Substitutions in a nanobody against a PilZ domain-containing protein

The target is a PilZ domain-containing protein, with the sequence: MNRLRFLRSPSPAPRPRRFAYPVPWRVDRSAAPHLRLVNDGREPLSGVTVSVAGGSRLRVSGPSSVQPGEAVRASVSGRHPERDTVLVVRWFPPDGREYLWQISL

The starting binder is a nanobody, numbered sequentially along its chain: QVQLVESGGGSVQAGGSLRLSCAASGRTSSIFSEAWFRQAPGKERENVAVIILVIGRTYYAESVKGRFTISRDNAKNTVYLQMNSLKPEDTAVYYCAANELPKNGVIRLWEFLYWGQGTQVTVSS

Predicted structure:
Amino acid sequence: MNRLRFLRSPSPAPRPRRFAYPVPWRVDRSAAPHLRLVNDGREPLSGVTVSVAGGSRLRVSGPSSVQPGEAVRASVSGRHPERDTVLVVRWFPPDGREYLWQISL
Amino acid sequence: QVQLVESGGGSVQAGGSLRLSCAASGRTSSIFSEAWFRQAPGKERENVAVIILVIGRTYYAESVKGRFTISRDNAKNTVYLQMNSLKPEDTAVYYCAANELPKNGVIRLWEFLYWGQGTQVTVSS
């Protein structure tokens, strides 16, 4: 007769494995704080969004489905955008997985 | 190294509510995202909810949308899962998870590096 219940650790904890997924974006900062995020990969990227954290404002233009060679423009404004701005880029390649990438200006 | 400790599990009747808590300690300033997963006996672990701390954005599994809410108290380094309108199908061990994302790094939204030990939720008919 066992009346004990055991809290168990999850089965082999799913750590993120190293995955060979090179970030497909090239960041063109030549007109900072106006950025171009160029899809330098070989796949179309869907659901593309850019979000901002910090005290800056963000204006995004370009397609939400970004073909190889196409770009999304991100214009950042505020008091000191170069200092405090973090962008989070989200996209889906054709495999359907959701990726997040964090960059700063 | 980040440590996660869940609490707030228990037994409740269908239609009831519970709030789970997950306290983070250690190198908590490196945490980019936190999530809840669950695993019922004999089933695969499934995604429940995730919050991206820097932008405050949340994502939910379809089976819990409108019933569960993930939130965070940054001062306490604690993430919550408010579970309302509970159903017997919600019975599972619930796990808190956390991930880091270095500057210029990339992650998959539902993959996590750190895990808590779990807390049991049991919903009776």
């Amino acid at each position: 007769m066992n009346r004990l219940r055991f809290l168990r650790s999850p089965s082999p904890a799913p750590r993120p494995r190293r995955f060979a997924y090179p970030v497909p974006w090239r960041v063109d900062r030549s007109a900072a704080p106006h950025l171009r995020l160029v899809n330098d990969g070989r796949e179309p990227l869907s659901g593309v969004t850019v979000s901002v954290a910090g005290g800056s404002r963000l204006r995004v233009s370009g397609p939400s489905s970004v073909q190889p060679g196409e770009a999304v423009r991100a214009s950042v404004s505020g008091r000191h955008p170069e200092r405090d701005t973090v962008l989070v880029v989200r996209w889906f390649p054709p495999d359907g997985r959701e990726y997040l990438w964090q960059i700063s200006l | 190294q980040v440590q996660l400790v869940e609490s707030g599990g228990g037994s409740v009747q269908a239609g009831g509510s519970l709030r789970l808590s997950c306290a983070a300690s250690g190198r908590t300033s490196s945490i980019f995202s936190e999530a809840w997963f669950r695993q019922a006996p004999g089933k695969e672990r499934e995604n429940v909810a995730v919050i991206i701390l820097v932008i405050g954005r949340t994502y939910y599994a379809e089976s819990v949308k409108g019933r569960f809410t993930i939130s965070r108290d940054n001062a306490k380094n604690t993430v919550y899962l408010q579970m309302n309108s509970l159903k017997p199908e919600d019975t599972a061990v619930y796990y808190c998870a956390a991930n880091e994302l270095p500057k210029n790094g990339v992650i998959r939204l539902w993959e996590f590096l750190y895990w808590g030990q779990g807390t049991q939720v049991t919903v009776s008919s």

All the structures and binding effects described here are predicted by computer, and none is measured in a laboratory.

What happens with lysine in place of Arg108, a residue in the binder's CDR3 loop that lies against the target's Phe19, Arg97 and Tyr99 and hydrogen-bonds to Tyr99? Predicted affinity falls steeply, and the starting design remains the current lead. The variant has no reliably modelled bound position. Lysine keeps the positive charge, so arginine's contribution probably has more to do with its broad, flat end.

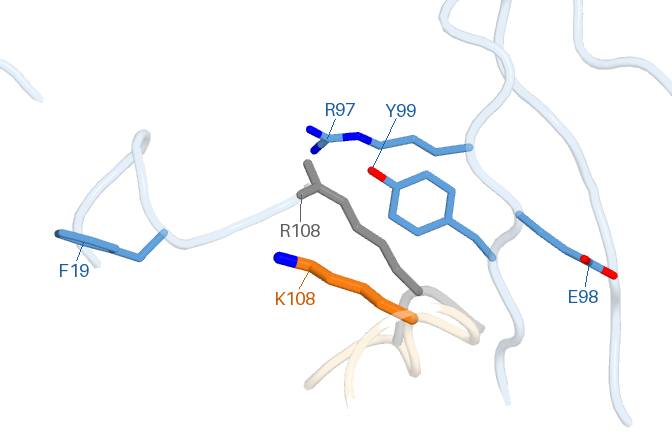
Lysine (orange) in place of the binder's Arg108 (gray), with target residues Phe19, Arg97, Glu98 and Tyr99 in blue. Dashes in these pictures mark polar contacts in a single prediction; a bond that most other predictions lack is treated as absent in the text.

How does the binder fare with arginine in place of Val106, which sits in CDR3 among the target's Phe19, Val23, Trp91, Tyr99 and Trp101? The substitution is expected to hurt badly, and no dependable complex emerges. A long, charged side chain is probably hard to house among these largely nonpolar neighbours.

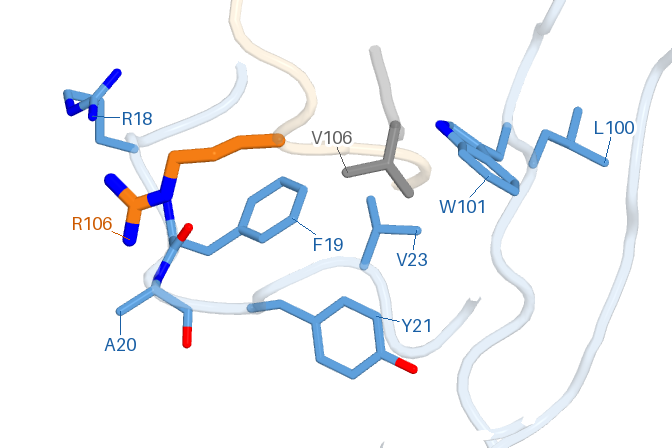
Arginine in place of Val106, overlaid on the earlier pose near the target's Phe19, Tyr21, Val23 and Trp101.

What about tryptophan in place of the binder's Arg108, beside the target's Phe19, Tyr99 and like-charged Arg97? Predicted affinity stays about level, so the current lead keeps arginine. Tryptophan rests against the target's Arg97, Glu98 and Tyr99, and the binder shifts, losing contacts that include the salt bridge from its Glu111 to the target's Arg97. Ring packing and relief of charge repulsion may offset those losses.

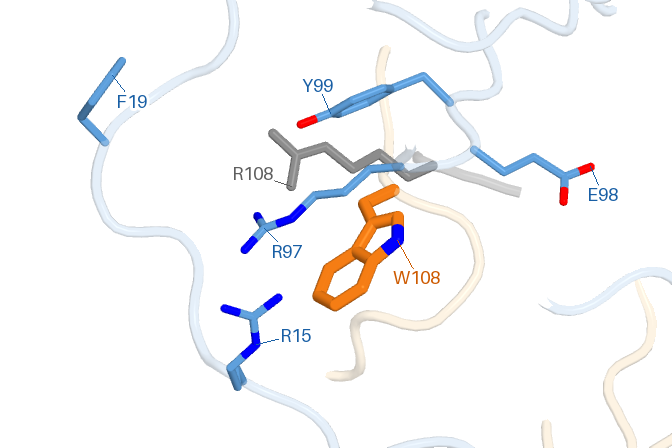
Tryptophan in place of Arg108, with the target's Phe19, Arg97, Glu98 and Tyr99.

In CDR3, the binder's Leu109 forms a backbone hydrogen bond with the target's Glu98 and touches both Glu98 and Leu100. What does isoleucine in its place do? It is expected to hurt greatly, and the binder's placement becomes uncertain. The two residues are equal in size, but isoleucine branches closer to the backbone, which may disturb the fit against this target strand.

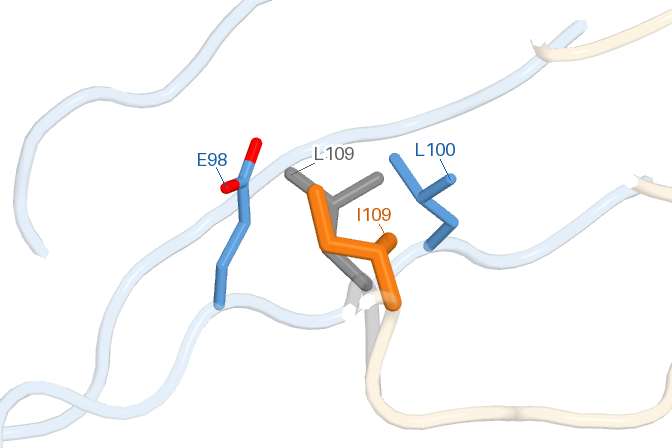
Isoleucine in place of Leu109, beside the target's Glu98 and Leu100.

In the binder's CDR2 loop, Ile55 meets the target's Ser51, Ala53 and Val88. What follows from valine in its place? Predicted affinity drops sharply, with no trustworthy structure to inspect. Valine has the same branching but one carbon fewer, so isoleucine's extra reach may be needed to meet these small target side chains.

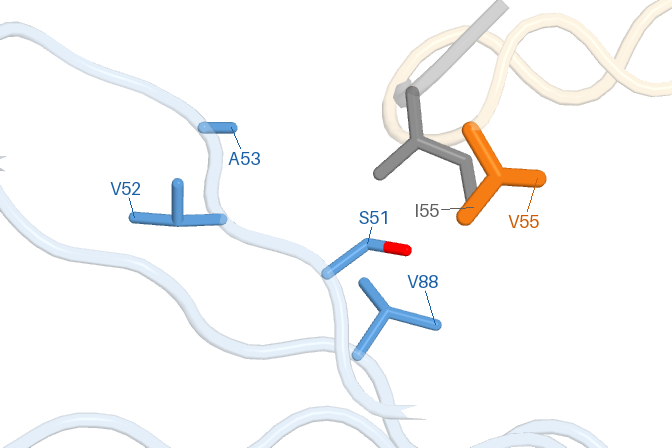
Valine in place of Ile55, with the target's Ser51, Val52, Ala53 and Val88.

How does proline in place of the binder's Val106 suit the target's cluster around Val23, Trp91 and Trp101? Predicted affinity falls, though less than with arginine, and the bound arrangement is unresolved. Proline is compact and nonpolar, but it restricts the backbone and has no amide hydrogen to donate, either of which could matter here.

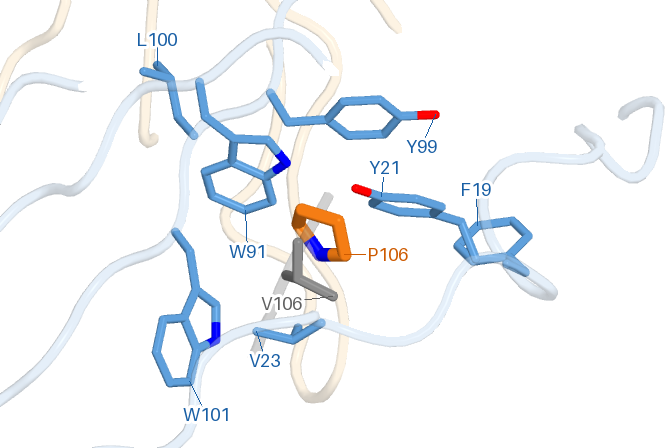
Proline in place of Val106, among the target's Phe19, Val23, Trp91, Tyr99 and Trp101.

What is the effect of asparagine in place of the binder's Leu109, next to the target's Glu98 and Leu100? A large loss of affinity is predicted, and the binder finds no convincing position. Asparagine resembles leucine in outline, but its polar amide is probably a poor partner for the target's Leu100 and the carbon stem of Glu98.

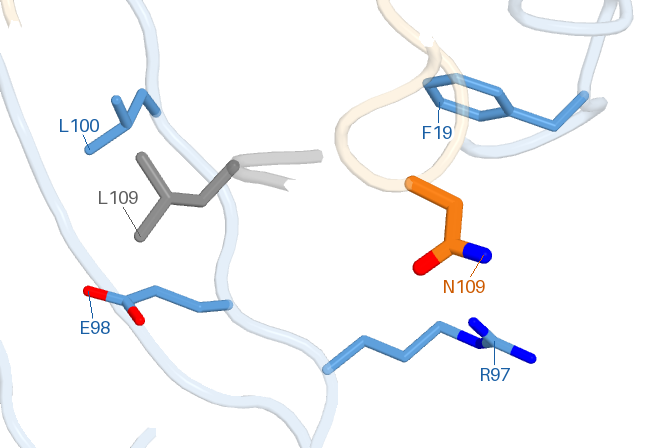
Asparagine in place of Leu109, overlaid on the earlier pose beside the target's Arg97, Glu98 and Leu100.

The binder's Arg108 lies between the rings of the target's Phe19 and Tyr99, close to Arg97. How does phenylalanine do in its place? It is expected to hurt severely, leaving no reliable contacts to read. Arginine and tryptophan both offer a flat, nitrogen-bearing group with a long reach, a combination that lysine and phenylalanine lack and that this site may prefer.

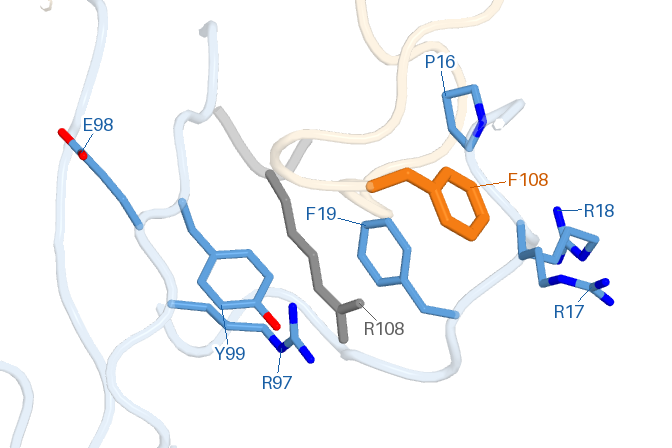
Phenylalanine in place of Arg108, overlaid on the earlier pose with the target's Phe19, Arg97, Glu98 and Tyr99.

What comes of phenylalanine in place of Asn104, a CDR3 residue linked to the target's Trp101 and Gln102 by backbone hydrogen bonds? Predicted affinity is essentially unchanged, and the substitution is not kept. Phenylalanine makes no lasting target contact. The binder shifts, its Val106 reaching the target's Tyr21 while its Val54 leaves the target's Ala53. The hydrogen bonds at this position appear dispensable.

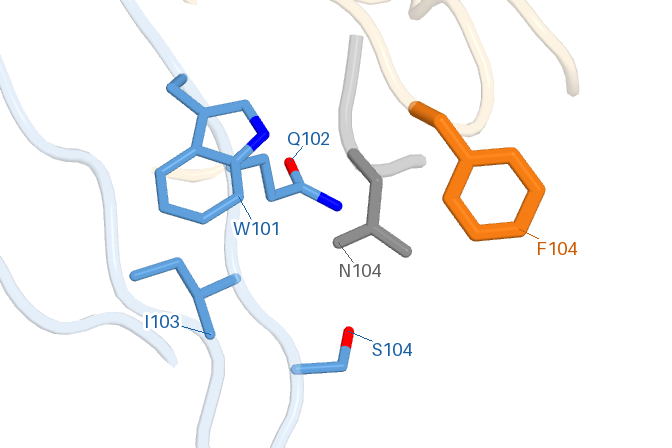
Phenylalanine in place of Asn104, near the target's Trp101, Gln102, Ile103 and Ser104.

Next door in CDR3, Lys103 only grazes the target's Gln102 and Ser104. What does valine in its place bring? Predicted affinity rises, and this variant becomes the current lead. The binder's Val103 now rests on the target's Ile103, while its framework residue Tyr95 loses contact with the target's Pro10. Trading a flexible, charged side chain for a compact hydrophobic contact is the likely benefit.

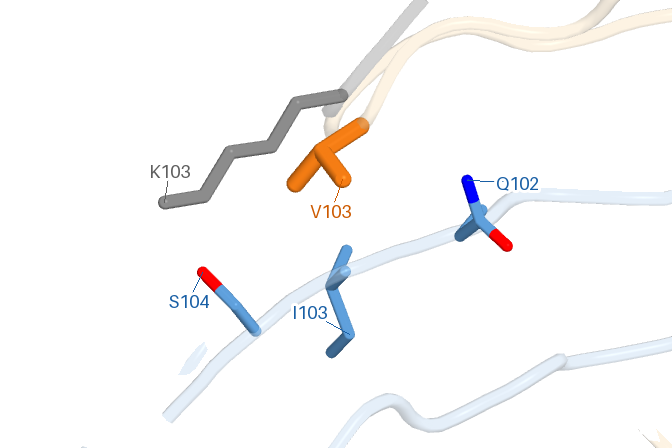
Valine in place of Lys103, with the target's Gln102, Ile103 and Ser104.

With Val103 carried forward, how does the binder take phenylalanine in place of Leu109, against the target's Glu98 and Leu100? Predicted affinity falls far below that of the current lead, and the complex is poorly defined. The ring is hydrophobic, but may be too wide and rigid for the space leucine occupies.

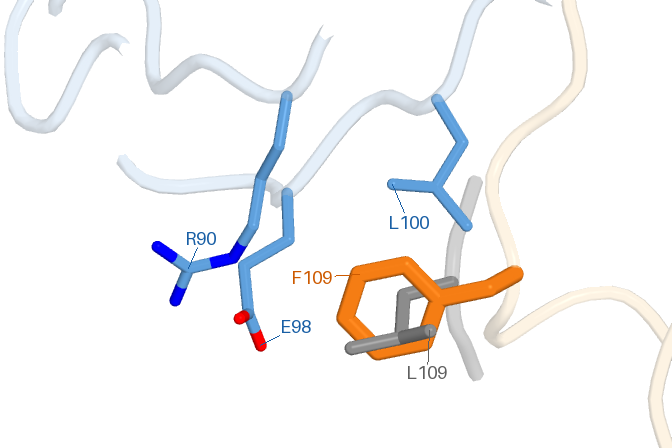
Phenylalanine in place of Leu109, overlaid on the earlier pose with the target's Arg90, Glu98 and Leu100.

In the current lead, Val106 touches the target's Tyr21, Val23, Trp91, Tyr99 and Trp101. What happens with alanine in its place? The substitution is expected to help greatly, and it joins Val103 in the current lead. The binder shifts, and Ala106 forms a backbone-to-backbone hydrogen bond with the target's Tyr21 while touching Tyr21 and Trp91. The binder's Arg108 also gains packing and a hydrogen bond with that tyrosine, and its Pro102 meets the target's Ala20. Meanwhile Phe32, in CDR1, lets go of the target's Val88, Leu100 and Gln102. The smaller side chain probably lets CDR3 and the target's loop come close enough to pair their backbones, which seems to outweigh the lost packing.

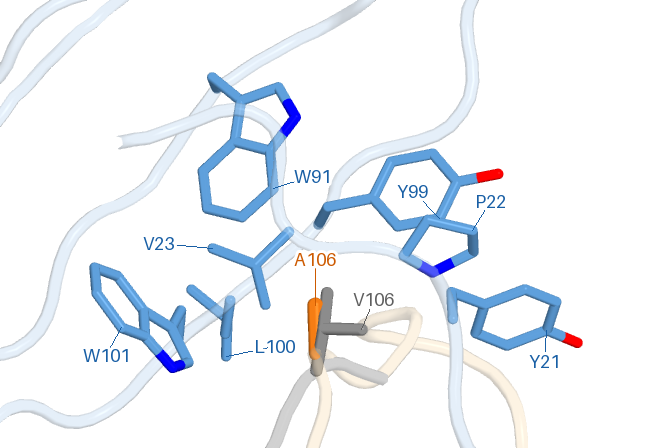
Alanine in place of Val106, with the old binder overlaid on the new pose among the target's Tyr21, Val23, Trp91, Tyr99 and Trp101.

What about tyrosine in place of Ile107, the CDR3 residue that both leans on the target's Leu100 and pairs with its backbone? Predicted affinity falls heavily, and the binder cannot be placed with confidence. The larger ring may crowd the junction and pull the two backbones out of alignment.

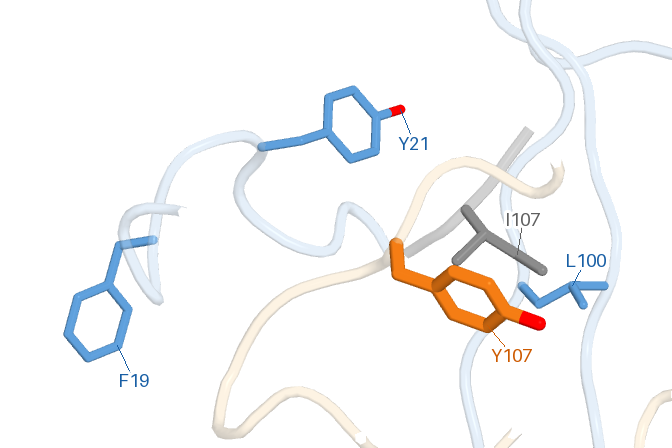
Tyrosine in place of Ile107, with the target's Phe19, Tyr21 and Leu100.

In the shifted pose, the binder's Leu109 still touches the target's Glu98 and bonds to its backbone. How does tyrosine fare in its place? It is expected to hurt a great deal, and this trial yields no dependable structure. As with phenylalanine, an aromatic ring seems to be the wrong shape, and the hydroxyl offers no evident compensation.

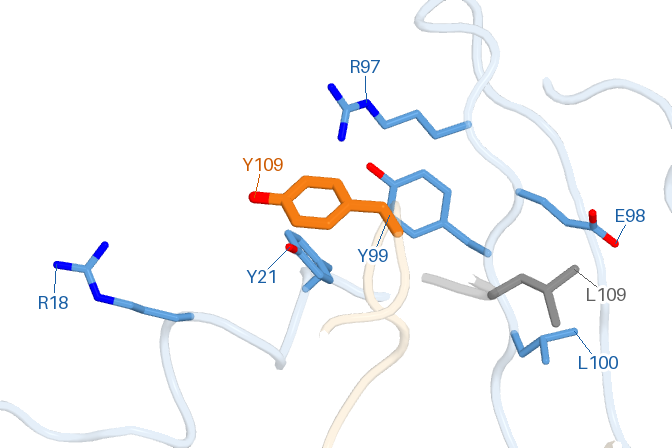
Tyrosine in place of Leu109, overlaid on the earlier pose near the target's Arg97, Glu98, Tyr99 and Leu100.

What results from asparagine in place of Pro102, the CDR3 residue now resting on the target's Ala20? Predicted affinity falls by a wide margin. Asparagine only brushes the target's Arg18, Ala20 and Trp101, and the binder moves. Some contacts form, including one from its Phe32 to the target's Leu100, but its Tyr59, Ile107 and Glu111 lose their packing against the target's Arg90, Leu100 and Phe19, respectively. Proline's rigidity probably holds the loop in a shape that supports contacts well beyond its own.

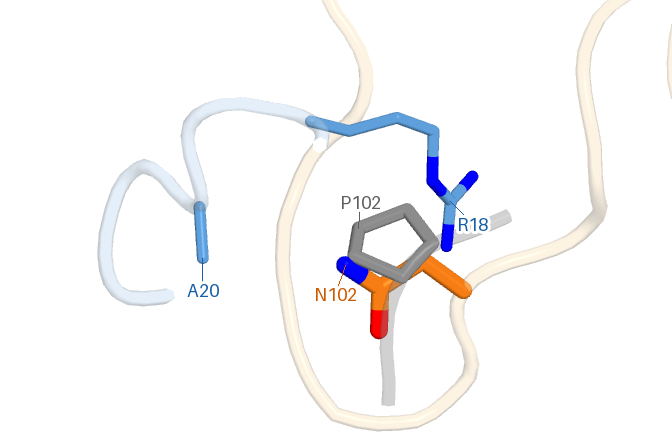
Asparagine in place of Pro102, with the old binder overlaid on the new pose beside the target's Arg18 and Ala20.

How does glutamate in place of the binder's Leu109 affect the pairing with the target's Glu98? A steep fall in affinity is predicted, with no settled binding geometry. The substitution removes a nonpolar side chain and would put one negative charge near another, and both effects are plausible causes.

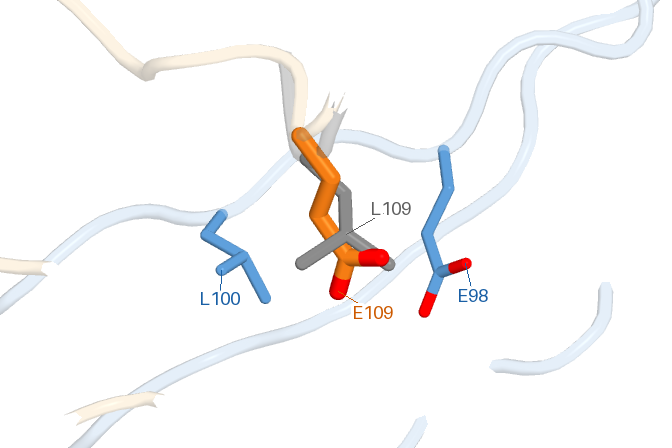
Glutamate in place of Leu109, overlaid on the earlier pose with the target's Glu98 and Leu100.

The binder's Ala106 sits against the target's Tyr21 and Trp91 and bonds to the Tyr21 backbone. What does threonine in its place do? It is expected to hurt badly, and the modelled complex is unreliable. Threonine restores a branch like valine's and adds a polar hydroxyl, so it probably obstructs the close approach that alanine allows.

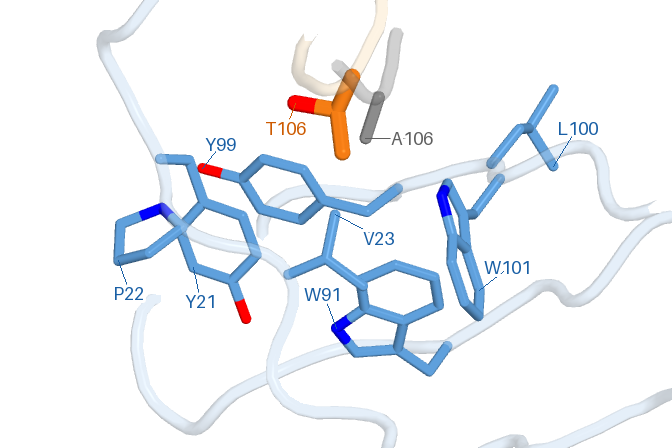
Threonine in place of Ala106, among the target's Tyr21, Val23, Trp91, Tyr99 and Trp101.

The best design overall has valine in place of Lys103 and alanine in place of Val106. Its predicted affinity is far above that of the starting design, and its interface is modelled with confidence.

Its sequence is: QVQLVESGGGSVQAGGSLRLSCAASGRTSSIFSEAWFRQAPGKERENVAVIILVIGRTYYAESVKGRFTISRDNAKNTVYLQMNSLKPEDTAVYYCAANELPVNGAIRLWEFLYWGQGTQVTVSS

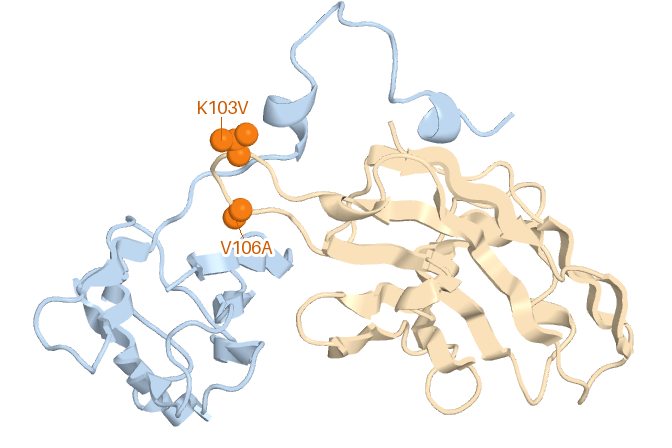
The whole final complex, with the target in pale blue, the binder in pale orange and the side chains of its Val103 and Ala106 as orange spheres.

Against this target, the predictions favor a CDR3 that pairs backbone with backbone: the binder's Ala106, Ile107 and Leu109 bond to the target's Tyr21, Leu100 and Glu98, respectively. Side chains still matter along this stretch. Binder position 106 does best with small, nonpolar alanine, position 107 prefers isoleucine to tyrosine, and position 109 prefers leucine to every alternative tried. Position 108 suits arginine, which hydrogen-bonds to the target's Tyr21 and Tyr99, although tryptophan does about as well in the starting design.

Around that core, the predictions favor rigid proline at binder position 102 and valine over lysine at 103, though the valine's contact with the target's Ile103 is not evident in the final pose. They also favor keeping Ile55 in CDR2, against the target's Ser51, Ala53 and Val88. The choices to avoid in the binder are arginine, proline or threonine at 106, lysine or phenylalanine at 108, and aromatic, polar or charged side chains at 109. Even conservative substitutions, such as valine at 55 or isoleucine at 109, are expected to hurt greatly.